A lysine on a loop of the target stands out at this site, where acidic side chains of the starting binder gather around it. The target is an AraC family transcriptional regulator from a Bacteroidota bacterium, possibly a single domain, and the binder is an 87-residue minibinder. All structures and binding effects described here are computed, not measured.

Target: MNYSMNEYKTIYLQDMLCNCCKRLLQMLLKEDNIEYIKVDMGTIVFSLDVDNETINTFLKKNKFKQIEDKNKIIVEQIKIAVIELVHYANNNNSIIRNSDYLMEKIGKSYQQLSNIFSEHEDQTLEKFIIAHKIEKSKRLLIQNELTLSEIAFQMGYSSVQYLSNQFKKTTGQTVSEFKKMENPNIKALDEI

Starting binder: GDDEDDEFISRIRRRSNNVYSYGEMMEGSKNINYIEQAIQKLEEAIKLLEKQKDKTESKELLENLIKLLKYMLEEVEERLEEVKKSQ

The predicted pose of the binder on its target:
Amino acid sequence: MNYSMNEYKTIYLQDMLCNCCKRLLQMLLKEDNIEYIKVDMGTIVFSLDVDNETINTFLKKNKFKQIEDKNKIIVEQIKIAVIELVHYANNNNSIIRNSDYLMEKIGKSYQQLSNIFSEHEDQTLEKFIIAHKIEKSKRLLIQNELTLSEIAFQMGYSSVQYLSNQFKKTTGQTVSEFKKMENPNIKALDEI
Amino acid sequence: GDDEDDEFISRIRRRSNNVYSYGEMMEGSKNINYIEQAIQKLEEAIKLLEKQKDKTESKELLENLIKLLKYMLEEVEERLEEVKKSQ
């Protein structure tokens, strides 16, 4: 007798790539008494026991937009993996290549991922990764616990100079100008 | 219409996510001015949400956003007290 009859269904949600969004989903699902296997950034995993009408009613009520296109789902998976690697990996960014992590996580070649990403986004996958590394660098600078050299190393840059150049190219400001701001401009992760 | 409420909710979520993320960063900061700015941003966002929650069909969503921002506000306020004591 095989009790492993449950497959699960994974729902990908547009513009839900942050910790606030993750916690919001968990709270809303709990309030509606909807069981779930897992909630993560931009995703909800349900057992097949939860019917589609319940899911669709929940999404519509809360104004969440489901991603259903296969290639757009791959783009969302790429974004999630980049956020996990850049923002939530403990110093692993300098050890694990971005391409290796993405290929392992998603199961497609880096060239395939890069092509799919570029076809569906206004930027290349490489520029997206750089934008996230620079946003993480802003956050590390504000915390003021690491030197610029340590930030460069943690983000996988070969030198302080390279980080500084990428920072200015991406933000329009030097690191020094950013550090002097009274009201620094920080982006939510789903804005990038 | 429904499109106007959808766009309002989208804008509110985006602003709330931004303010929450700023608060998250301040949990590790030693910069009192930045921490105080985060507190101000969180308080302003909460006030706006409270004012708007009875004006939308998405009241439950806004109530939960308020809860999340209040939680973050408490965390950042605790951080401010920690930093002030270490000076």

The lysine is target K63. Binder helix 1 (including positions 2–26) runs from there past target C18 to I142 and I186. Helix 2 (including 34–41) meets the target loop around P184, and helix 3 (including 60–71) covers target L24, M27 and L28. Mutations always refer to the binder and are made on the template, the best design so far.

## Variant 1

Predicted affinity following Y20Q, Q37Y and E60Y decreases sharply relative to the template. Q20 loses the hydrogen bond to target R23, and Y37 the one to the backbone of target E182. Y60 removes a charge near target E31 and D32 but gives up the salt bridge to target K61.

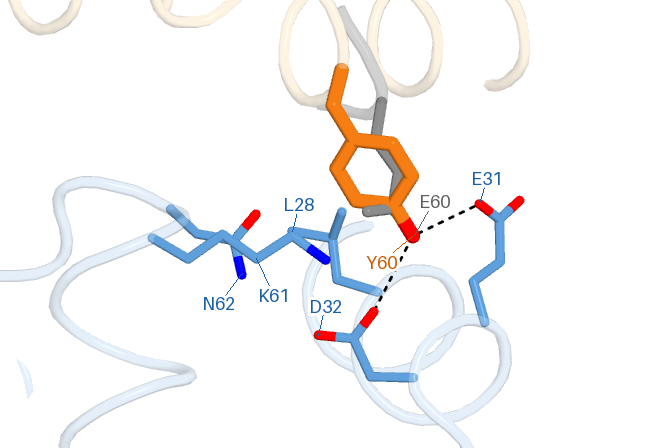
E60Y beside target L28, E31, D32 and K61, with the old side chain gray, the new one orange and target residues blue. Throughout, dashed lines are the polar contacts of just the one model drawn; some don't hold up in repeat predictions, and the text doesn't count them.

## Variant 2

For the D5Y, D6W, Y22V and L68E variant, binding probably deteriorates severely. No reliable pose emerges. The mutations remove acids paired with target K63, shrink a ring lying on target P184 and I186, and put a charge where leucine touched target L24 and M27.

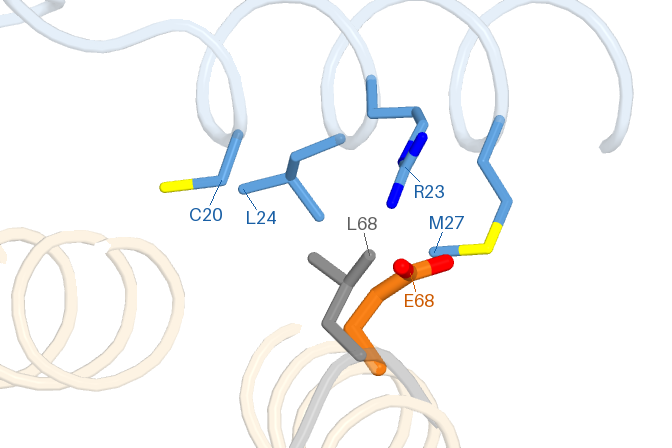
L68E with target C20, R23, L24 and M27.

## Variant 3

In the R14V, E24N, E60R and L61E variant, the modelled association is far weaker than in the template. The binder's placement is uncertain. R14 and E24 previously met target E191 and N19, and E60 paired with target K61. L61 lay against target L24 and F64, greasy neighbours that plausibly disfavor a carboxylate.

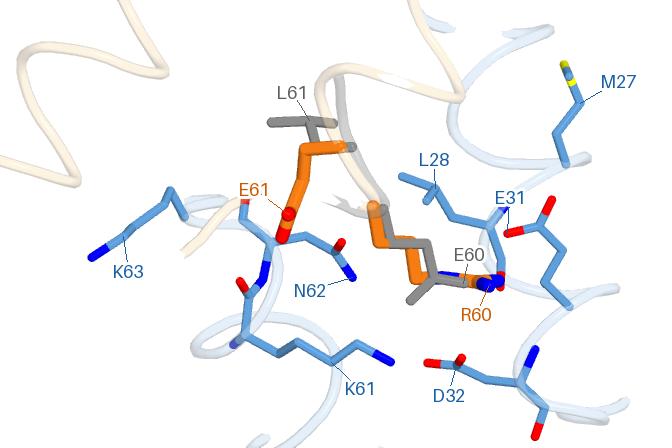
E60R and L61E laid onto the template's pose, near target L28, E31, K61 and N62.

## Variant 4

The combination N17V, S21Y, S29R and L61Q is a large predicted regression. Y21 reaches target H87 and Y88, and R29, in the loop after helix 1, pairs with target E145. These additions apparently fail to offset the losses: V17 cannot hydrogen-bond to target D190, and polar Q61 leaves target L24 and F64.

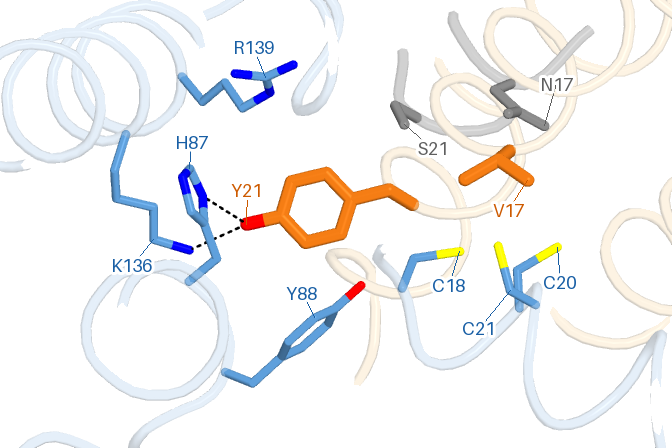
N17V and S21Y with target C18, C20, H87, Y88 and R139.

## Variant 5

Computed affinity following R13K, S58Q and L61D falls steeply. No dependable complex is obtained. R13 previously contacted target D15, M16 and F64, whereas loop residue S58 only grazed the target. D61 again puts an acid at a hydrophobic contact, a possible cause.

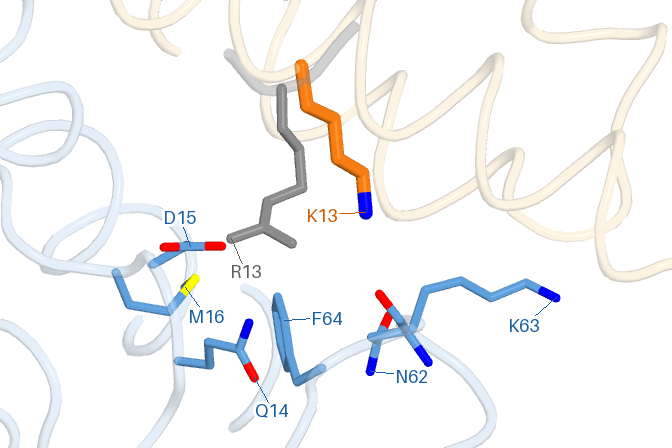
R13K laid onto the template's pose, near target D15, M16, K63 and F64.

## Variant 6

For the E24Y, Y34L and E60Y variant, binding probably deteriorates greatly. Y24 loses the hydrogen bond to target N19. L34 keeps target P184 but loses I142 and, lacking a hydroxyl, the backbone bonds to K179 and M181. Y60 hydrogen-bonds to target E31 and D32, apparently without compensating.

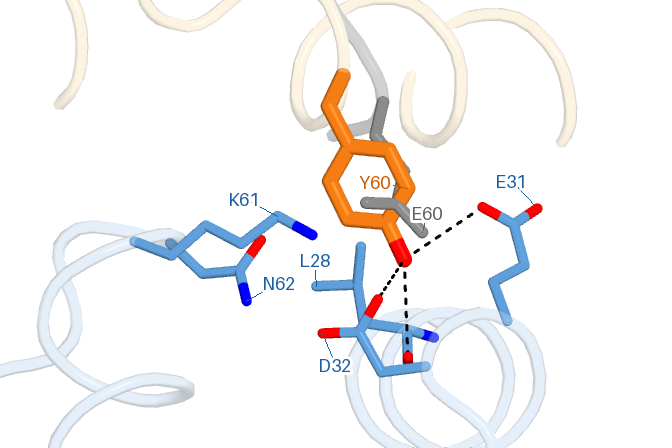
E60Y with target L28, E31, D32, K61 and N62.

## Variant 7

In the I12V, N17K, N64T and Y71E variant, the predicted association is stronger than in the template. K17 turns a hydrogen bond with target D190 into a salt bridge and also reaches target C21 and the D15 backbone. E71 pairs with target R23, which the tyrosine only brushed. T64 trades a hydrogen bond to target E31 for contact with L24, while position 12 stays off the interface.

Better charge matching is a plausible explanation, although no mutation is isolated. All four enter the template.

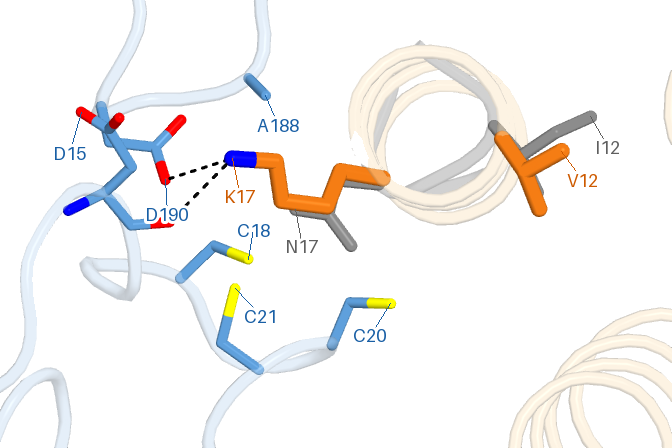
N17K and I12V, with target D15, C18, C21 and D190.

## Variant 8

The combination R13Q, Y20P and M25F is a large computed step back. Q13 no longer holds target K63 and F64, and F25 keeps target R139 but loses I142. P20 still touches target C20, yet proline lacks a backbone hydrogen-bond donor and may distort helix 1.

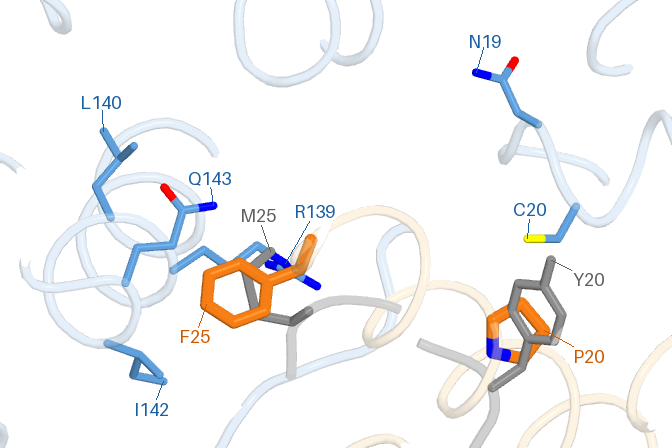
M25F and Y20P with target C20, R139, I142 and Q143.

## Variant 9

Predicted affinity following D2S, Y22L and K30H is essentially maintained. Positions 2 and 30 have little target contact before or after. L22 rests on target I186 as the tyrosine did, suggesting that this contact needs no ring. The template is retained.

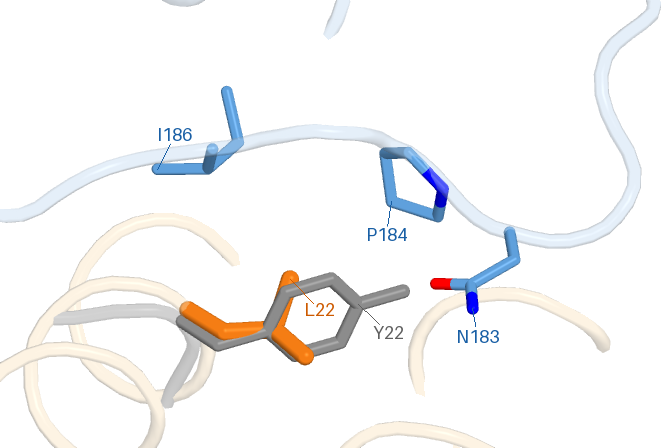
Y22L with target N183, P184 and I186.

## Variant 10

For the I9K, K17D and L61I variant, binding probably deteriorates sharply. K9 brings a positive charge next to target K63, and D17 replaces the salt bridge to target D190 with a like-charge pair. Since I61 preserves contact with target L24 and L28, repulsion is the likelier cause.

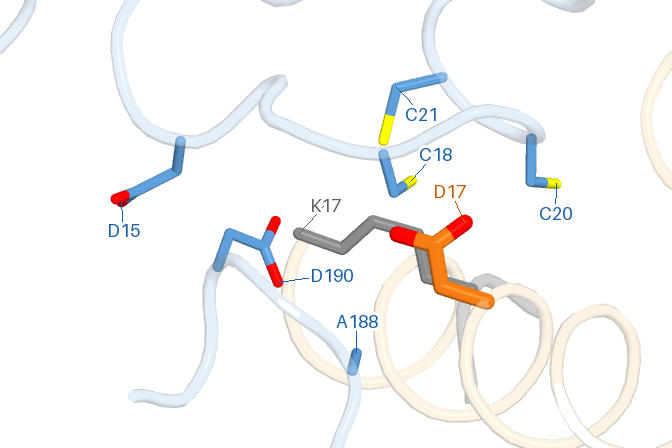
K17D with target C18, C20 and D190.

## Variant 11

In the R13M, N18F and L68W variant, the modelled association is about as strong as in the template. M13 moves from target K63 and F64 to L24, and F18 exchanges hydrogen bonds with target A188 and E191 for packing on I186. W68 keeps the leucine's contacts and bonds to the backbone of target C20. Gains and losses may cancel, and the template stands.

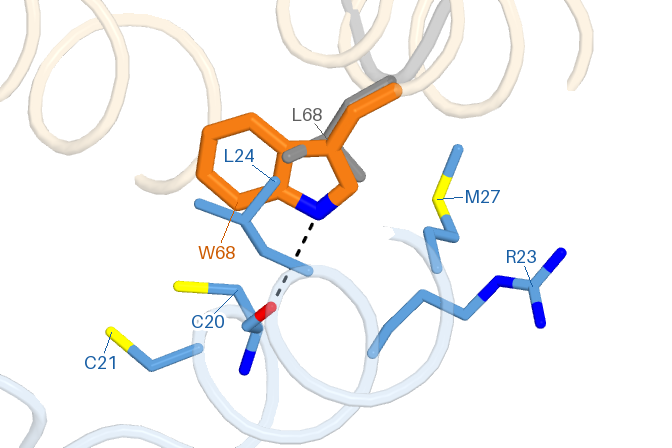
L68W with target C20, R23, L24 and M27.

## Variant 12

The combination S16F, E24N, Q37H and L61Y is a predicted regression. F16 gains contact with target C20, and Y61 with target N62. However, the shorter N24 loses the hydrogen bond to target N19, and H37 bonds to target N183 instead of the E182 backbone. Added aromatic bulk may not repay these polar changes.

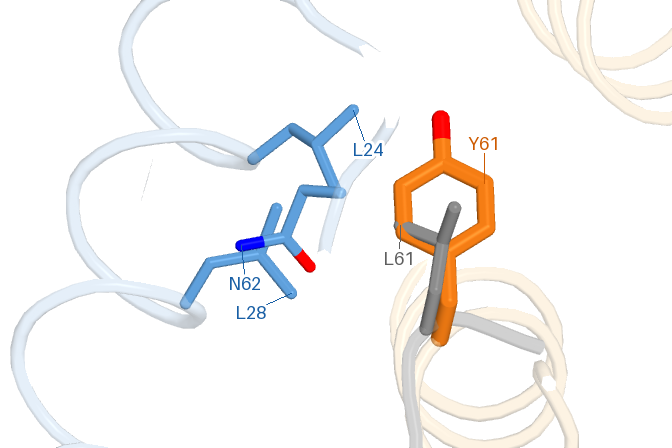
L61Y with target L24, L28 and N62.

## Variant 13

Computed affinity following S16V, M25V and T64I increases over the template. V25 keeps the methionine's contacts with target R139 and I142 and adds I186, while nearby binder S29 engages I142. I64 loses target L24 but offers M27 and L28 a fully nonpolar side chain. V16, like the serine, only skims target C20.

Branched hydrophobic residues appear to suit these nonpolar patches, though individual contributions are unresolved. All three mutations are carried forward.

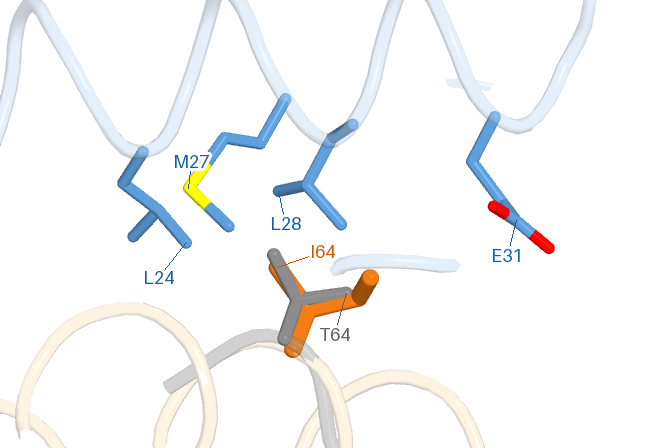
T64I with target L24, M27, L28 and E31.

## Variant 14

For the R13S, V25E and L61I variant, binding probably deteriorates. S13 no longer reaches the target, and I61 loses target L28. E25 forms a salt bridge with target R139 but leaves I142, so charge pairing here may come at the expense of hydrophobic packing.

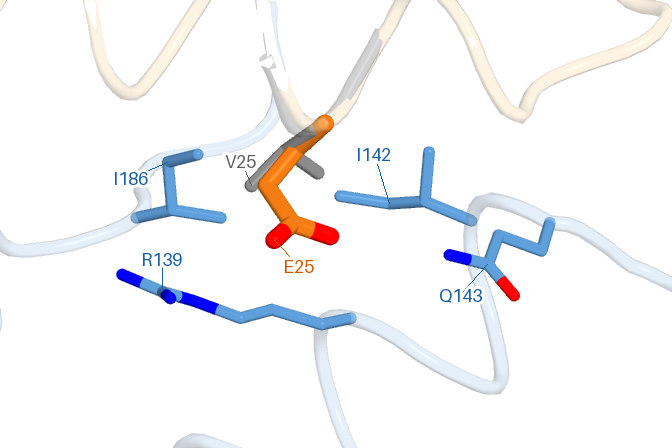
V25E with target R139, I142, Q143 and I186.

## Variant 15

In the Y34H, E60D, L65M and L68Y variant, the predicted association is weaker than in the template. H34 loses target I142, D60 loses target K61, and M65 loses target L24. Y68 preserves the leucine's contacts and bonds to the backbone of target C20, which points toward the other mutations as the cause.

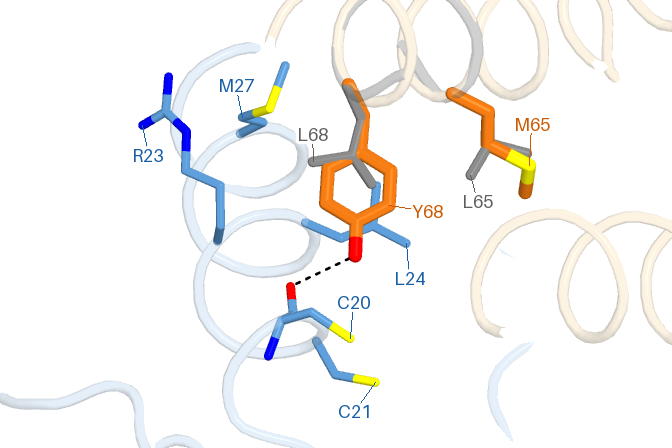
L68Y and L65M with target C20, R23, L24 and M27.

## Variant 16

The combination Y20W, Q37N, S58Q and E60Y brings no clear predicted change, so the template stays. W20 adds contact with target N19, N37 loses its bond to target E182, and Q58 remains peripheral. Y60 trades the salt bridge to target K61 for packing on L28, E31 and K61. Its tolerance here suggests that E60Y alone does not explain variants 1 and 6.

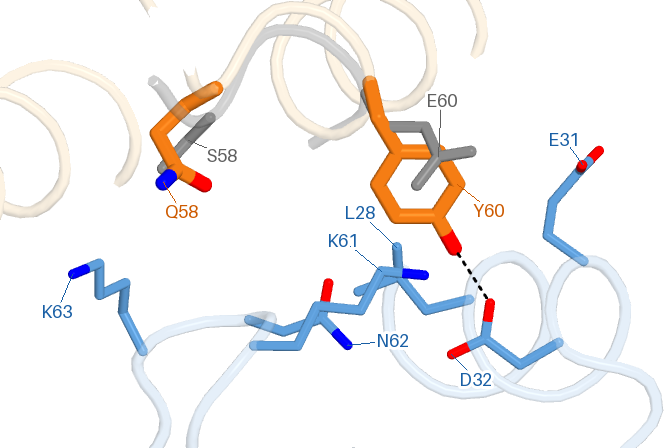
E60Y and S58Q with target L28, E31, K61 and K63.

## Variant 17

Modelled affinity following D6S, K67E and E71K is roughly maintained. S6 gives up a salt bridge to target K63, and E67 still touches target M27. K71 places a like charge beside target R23, but binder E75 and Y20 now engage that arginine, perhaps compensating. The mutations are not adopted.

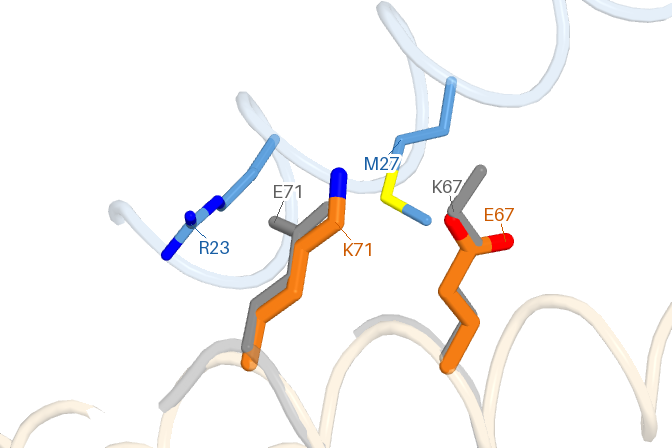
E71K and K67E with target R23 and M27.

## Variant 18

For the K17R, E24D, Q37E and L61F variant, binding probably deteriorates severely. The binder shifts on the target. R17 touches target A188 but loses the lysine's contacts, including D190. D24 moves from target N19 to K136, E37 disengages, and F61 adds target L24. The shift prevents attribution to any one mutation.

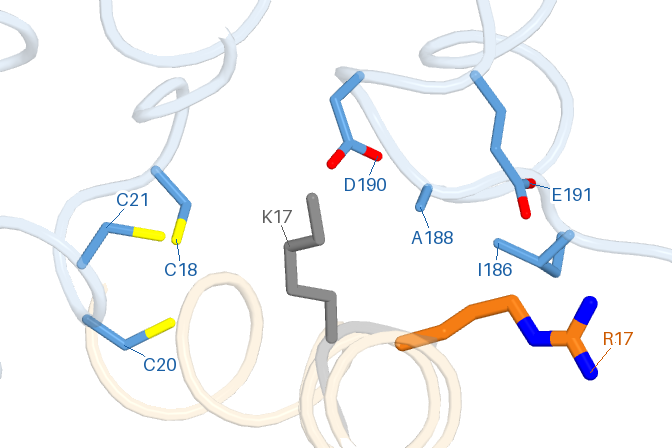
K17R with target C18, A188, D190 and E191.

## Final design and target preferences

The best design is variant 13, which differs from the start by I12V, S16V, N17K, M25V, N64I and Y71E. It is predicted to bind more strongly, with a confidently modelled interface.

Final binder: GDDEDDEFISRVRRRVKNVYSYGEVMEGSKNINYIEQAIQKLEEAIKLLEKQKDKTESKELLEILIKLLKEMLEEVEERLEEVKKSQ

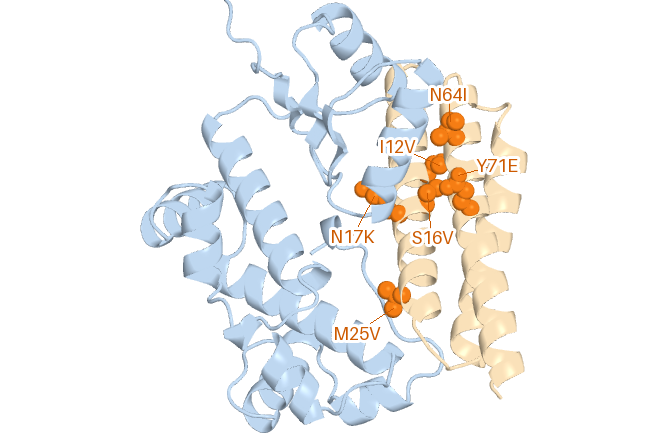
The final complex, with the target pale blue, the binder pale orange and side chains that differ from the start as orange spheres.

Because mutations were tested in groups, the preferences are inferences. On helix 3, the predictions favor nonpolar side chains over target L24, M27 and L28: leucine at 61 and 65, isoleucine at 64, and leucine or possibly tryptophan at 68. Every variant that replaces binder L61 is predicted to bind less well. Near target I142, P184 and I186, they favor valine at binder position 25, tyrosine or leucine at 22, and tyrosine at 34.

Among polar contacts, the predictions favor lysine at binder position 17 for target D190, glutamate at 24 for target N19, and acidic partners for target K63 and R23, although binder D6 and E71 appear replaceable. They disfavor acids at binder positions 17, 25, 61 and 68, lysine at 9, and proline within helix 1.